# Side-chain swaps in a nanobody against DExH16

The target was the mitochondrial DExH-box ATP-dependent RNA helicase DExH16 (SUV3) of Arabidopsis thaliana.

Target sequence: LVEDILKVTGDDVEVHTYERLSPLVPLKVPVSSVSSIKTGDCLVTFSRKDIYAYKKTIERAGKHLCSVVYGSLPPETRTAQATRFNDETNDFDVLVASDAIGMGLNLNISRIIFSTLQKYDGSETRDLTVSEIKQIAGRAGRFQSKFPIGEVTCLHKEDLPLLHSSLKSPSPILERAGLFPTFDLLS

Starting nanobody, numbered sequentially along its chain: DVQLVESGGGLVQPGGSLRLSCAASGFTFDEYDVGWFRQAPGKEREFIGAIVYYGRETWYAVSEKGRFTISRDNSKNTLYLQMNSLRPEDTAVYYCAAGTYSDYLDFESDYWGQGTLVTVSS

All structures and outcomes here were computed, and none was confirmed by experiment.

## Round 1: tyrosine 54 to arginine

Carrying arginine in place of tyrosine 54 in CDR2, the binder was predicted to attach about as firmly as before. The tyrosine had hydrogen-bonded to target Glu59 and rested against target Leu65. Arginine lost these contacts and put a positive charge near target Arg60. New contacts elsewhere, including hydrogen bonds from binder Glu31 and Tyr53 to that same Arg60, may have compensated. The starting sequence remained the working design.

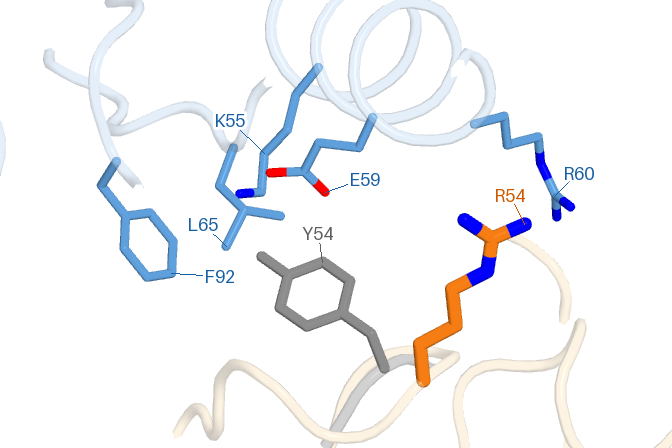
Tyrosine 54 (gray) to arginine (orange), with target residues including Glu59, Arg60 and Leu65 in blue. Here and below, any dashes link polar atoms that lie close in one sampled model; a bond that most other predictions lack is treated as absent in the text.

## Round 2: tyrosine 54 to histidine

When tyrosine 54 to histidine was modelled, it came out far ahead of the working design and replaced it. Histidine kept the hydrogen bond to target Glu59 but shed tyrosine's packing against target Glu59 and Leu65. A smaller polar ring may have fitted better beside the carboxylate, though the contacts did not explain so large a gain.

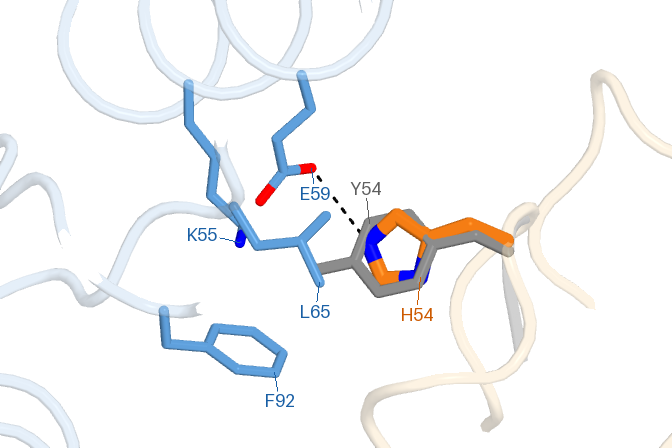
Tyrosine 54 to histidine, with target Lys55, Glu59, Leu65 and Phe92.

## Round 3: glutamate 57 to asparagine

Once glutamate 57 to asparagine was introduced in CDR2, the predicted interaction weakened sharply, and the swap was dropped. Glutamate had formed salt bridges with target Lys55 and Arg84 and lain against target Phe92. With asparagine, the binder could not be placed reliably on the target. The shorter, neutral side chain presumably could not hold those basic residues.

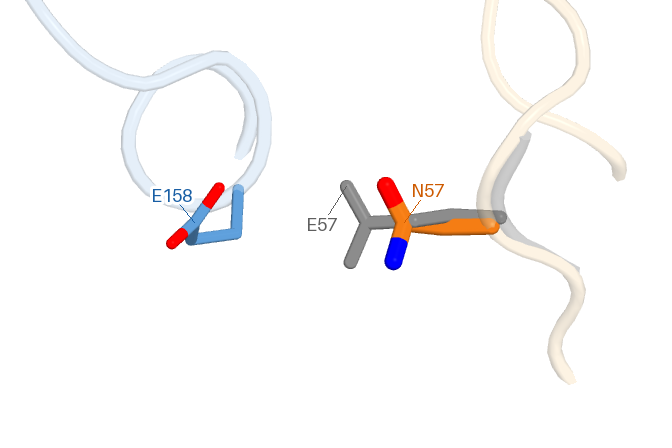
Glutamate 57 to asparagine, with the old binder overlaid on the new pose and target Glu158 drawn.

## Round 4: aspartate 103 to phenylalanine

Benchmarked against the working design, aspartate 103 to phenylalanine in CDR3 ranked about equally for predicted binding. Aspartate had made a salt bridge with target Arg48. The ring instead nestled among target Tyr52, Lys55, Val68, Tyr70 and Leu73, while binder Asp33 gained a salt bridge to target Lys56. Broader packing seemed to help offset the lost charge pair. Asp103 stayed.

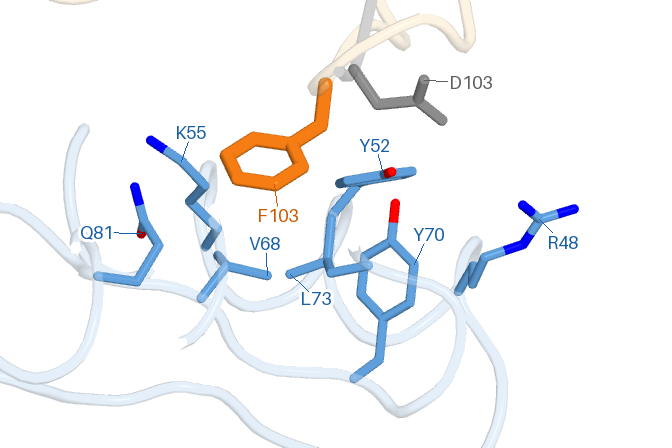
Aspartate 103 to phenylalanine, with target Arg48, Tyr52, Val68, Tyr70 and Leu73.

## Round 5: tyrosine 101 to isoleucine

Carrying isoleucine in place of tyrosine 101 in CDR3, the binder was expected to attach more firmly, and it became the working design. The old ring had leaned on target Tyr52, which isoleucine only grazed. The benefit may have been indirect: binder Tyr53 gained hydrogen bonds to the backbone of target Glu59 and Arg60, and binder His54 settled against Glu59, although contacts with target Lys56 were lost.

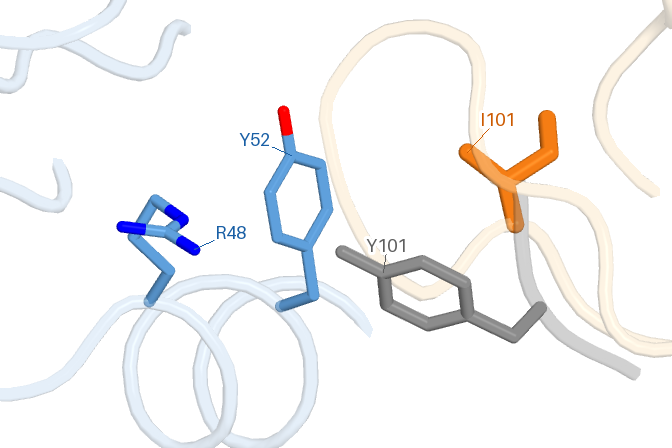
Tyrosine 101 to isoleucine, with target Arg48 and Tyr52.

## Round 6: valine 52 to phenylalanine

When valine 52 to phenylalanine in CDR2 was modelled, it finished roughly level with the working design and was not kept. Valine had scarcely reached target Glu59, whereas phenylalanine pressed against target Lys55. Binder Glu57 gained a hydrogen bond to target Gln81, but binder Glu31 lost its backbone bond to target Arg60. The ring apparently fitted without net benefit.

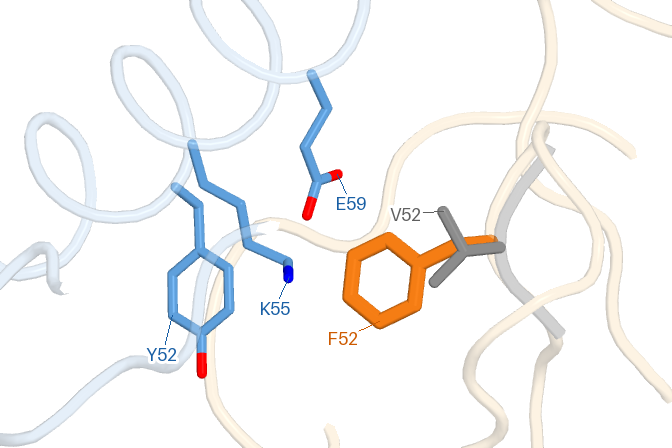
Valine 52 to phenylalanine, with target Tyr52, Lys55 and Glu59.

## Round 7: glutamate 31 to tryptophan, threonine 100 to glutamate

Once glutamate 31 to tryptophan in CDR1 and threonine 100 to glutamate in CDR3 were introduced together, the computed interaction weakened, and neither was retained. Trp31 kept the backbone hydrogen bond to target Arg60 and added packing there. Glu100 formed a salt bridge with target Lys56, which threonine had only brushed.

Elsewhere, binder Tyr53 lost its hydrogen bond to target Arg60, binder Asp103 lost its bond to target Tyr70, and binder His54 eased off target Glu59. Those losses may have outweighed the local gains, but neither swap could be blamed alone.

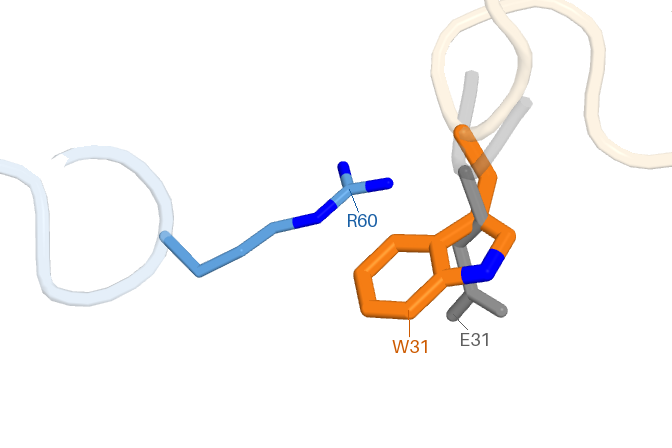
Glutamate 31 to tryptophan, with target Arg60.

## Round 8: arginine 56 to tryptophan, threonine 100 to aspartate

Set against the working design, arginine 56 to tryptophan in CDR2 plus threonine 100 to aspartate ranked about the same for predicted binding. Tryptophan stayed against target Leu65 but gave up arginine's salt bridge with target Asp91 and its contact with target Phe92. Asp100 paired with target Lys56. A loss and a gain may have cancelled, or both may have mattered little. The working design was unchanged.

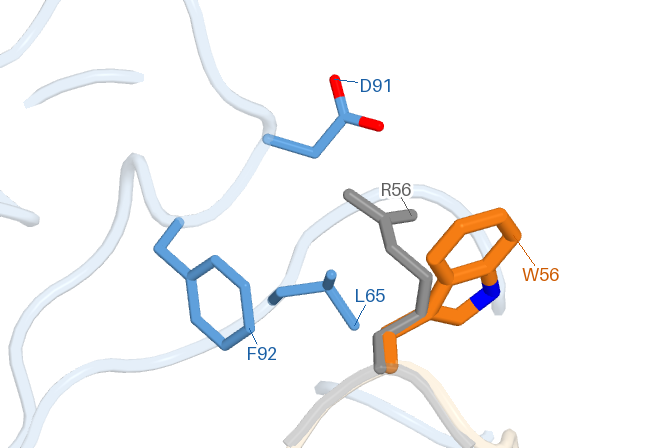
Arginine 56 to tryptophan, with target Leu65, Asp91 and Phe92.

## Round 9: valine 52 to tryptophan

With valine 52 changed to tryptophan, the binder was predicted to hold far less firmly, so valine stayed. Valine's contact with target Glu59 had been marginal, yet tryptophan left no trustworthy binding arrangement. Since phenylalanine had been tolerated, the larger double ring probably exceeded the available space.

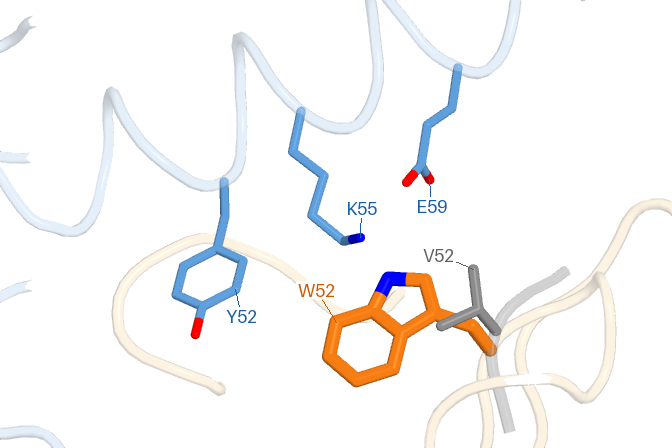
Valine 52 to tryptophan, with target Tyr52, Lys55 and Glu59.

## Round 10: valine 52 to tyrosine

When valine 52 to tyrosine was modelled, it came out about even with the working design and was set aside. Like phenylalanine, tyrosine reached target Lys55, and binder Glu57 again bonded to target Gln81. Binder Tyr104, however, lost its backbone hydrogen bond to target Tyr70. This supported the inference that a single ring had room here but offered no advantage.

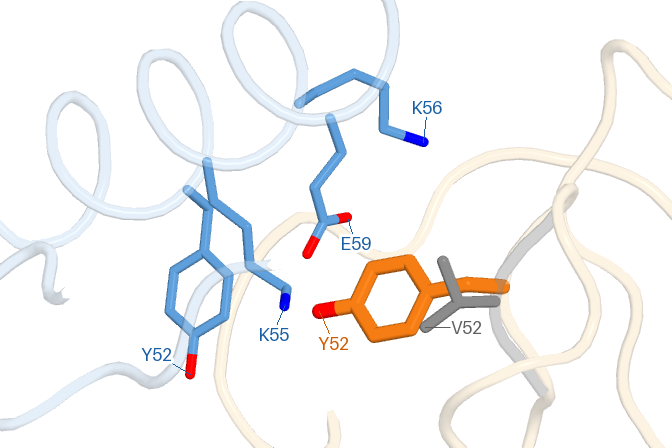
Valine 52 to tyrosine, with target Tyr52, Lys55, Lys56 and Glu59.

## Round 11: tyrosine 53 to tryptophan, threonine 100 to glutamate

Once tyrosine 53 to tryptophan in CDR2 and threonine 100 to glutamate were introduced, the predicted interaction strengthened slightly, and both entered the working design. Tryptophan traded tyrosine's hydrogen bonds to the backbone of target Glu59 and Arg60 for packing across both residues, whose long side chains can support a broad ring. Glu100 again formed a salt bridge with target Lys56. It had also appeared in the unfavorable pair of round 7, so its own contribution remained unresolved.

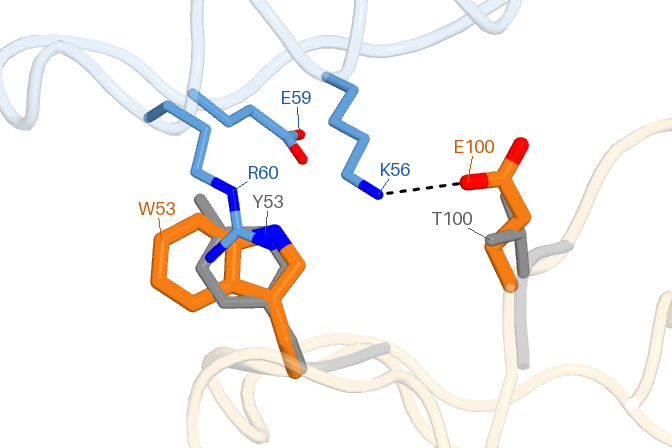
Tyrosine 53 to tryptophan and threonine 100 to glutamate, with target Lys56, Glu59 and Arg60.

## Round 12: glutamate 57 to valine

Compared with the working design, glutamate 57 to valine ranked far lower for predicted binding and was discarded. Valine had no charge to offer target Lys55 and Arg84, and the binder's placement became uncertain, as it had with asparagine. Polar and nonpolar replacements thus fared alike, suggesting that glutamate's charge and reach mattered despite the like charge of nearby target Glu59.

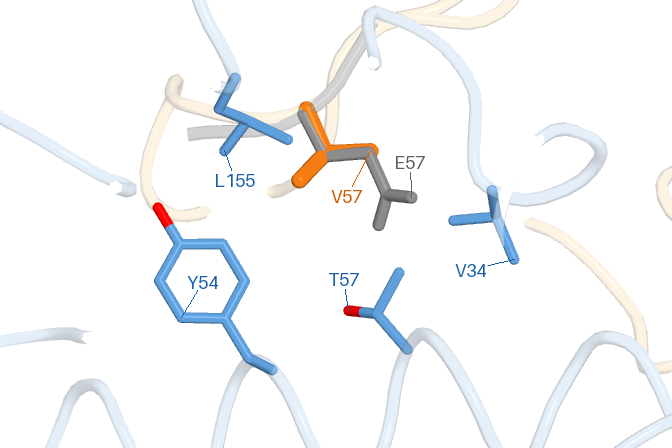
Glutamate 57 to valine, with the old binder overlaid on the new pose and target Val34, Tyr54, Thr57 and Leu155 drawn.

## Round 13: aspartate 103 to tryptophan

Carrying tryptophan in place of aspartate 103, the binder was expected to attach much less firmly, so aspartate was kept. Tryptophan lay against target Arg48, Lys49 and Tyr52, forfeiting the salt bridge to Arg48 and the hydrogen bond to target Tyr70. Neighboring binder Tyr104 also lost its hold on target Tyr70 and Leu73. Phenylalanine, in an earlier working design, had reached the patch around target Val68. Tryptophan may have been too bulky to find that compensation.

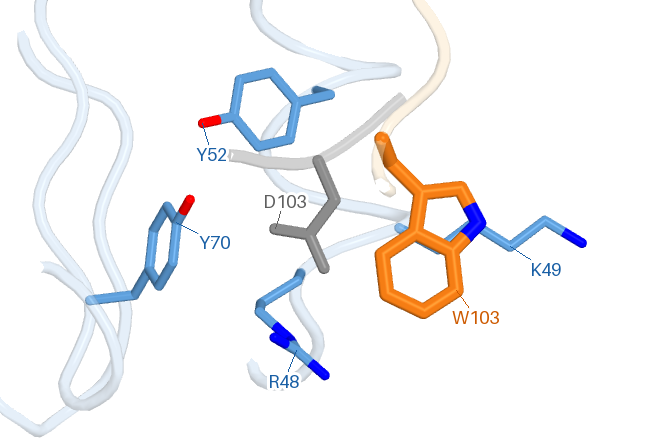
Aspartate 103 to tryptophan, with target Arg48, Lys49, Tyr52 and Tyr70.

## Round 14: histidine 54 to methionine, isoleucine 101 to tyrosine

When histidine 54 to methionine and isoleucine 101 to tyrosine were modelled together, they fell behind the working design and were not adopted. Methionine still touched target Glu59 but lost the hydrogen bond to it and the contact with target Leu65. Tyr101 bonded to the backbone of target Lys49 and Ala53, while binder Asp103 lost its bond to target Tyr70. The pair removed residues favored in rounds 2 and 5, so either swap could have contributed.

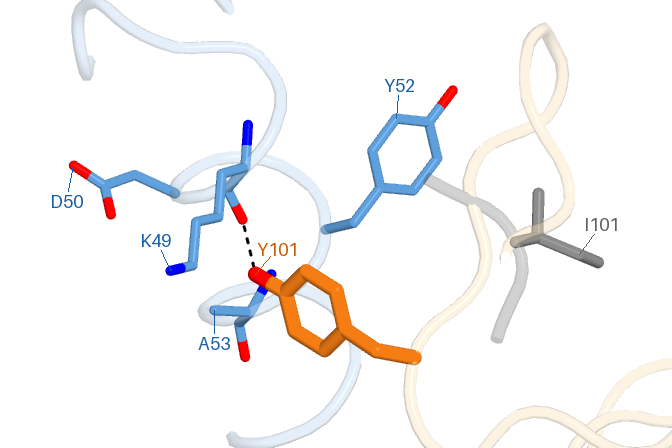
Isoleucine 101 to tyrosine, with the old binder overlaid on the new pose and target Lys49, Asp50, Tyr52 and Ala53 drawn.

## The final design

The best design combined tyrosine 53 to tryptophan, tyrosine 54 to histidine, threonine 100 to glutamate and tyrosine 101 to isoleucine. Its predicted binding ranked far above the start, and its interface was modelled with confidence.

Final sequence: DVQLVESGGGLVQPGGSLRLSCAASGFTFDEYDVGWFRQAPGKEREFIGAIVWHGRETWYAVSEKGRFTISRDNSKNTLYLQMNSLRPEDTAVYYCAAGEISDYLDFESDYWGQGTLVTVSS

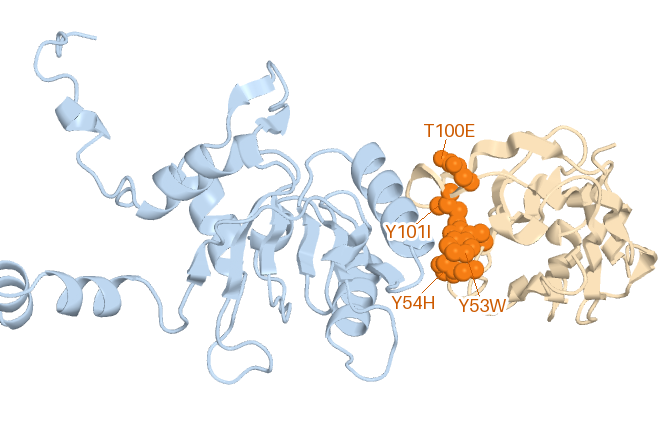
The whole final complex, with the target pale blue, the binder pale orange and side chains that differ from the start as orange spheres.

## What the predictions favored

In CDR2, the predictions favored glutamate at binder position 57, bridging target Lys55 and Arg84, and a compact hydrogen-bonding histidine at 54 beside target Glu59. In CDR3, they preferred isoleucine to tyrosine at 101. Binder Asp103 paired with target Arg48, though phenylalanine did about as well, and the unvaried binder Tyr104 covered target Leu73, Pro74 and Thr77. Tryptophan at 53 over target Arg60 and glutamate at 100 facing target Lys56 helped slightly as a pair.

The clearest things to avoid were the neutral replacements at binder position 57 and tryptophan at 52 or 103. Larger side chains often added contacts without improving predicted binding, so each swap had to be judged by what it did to the whole interface.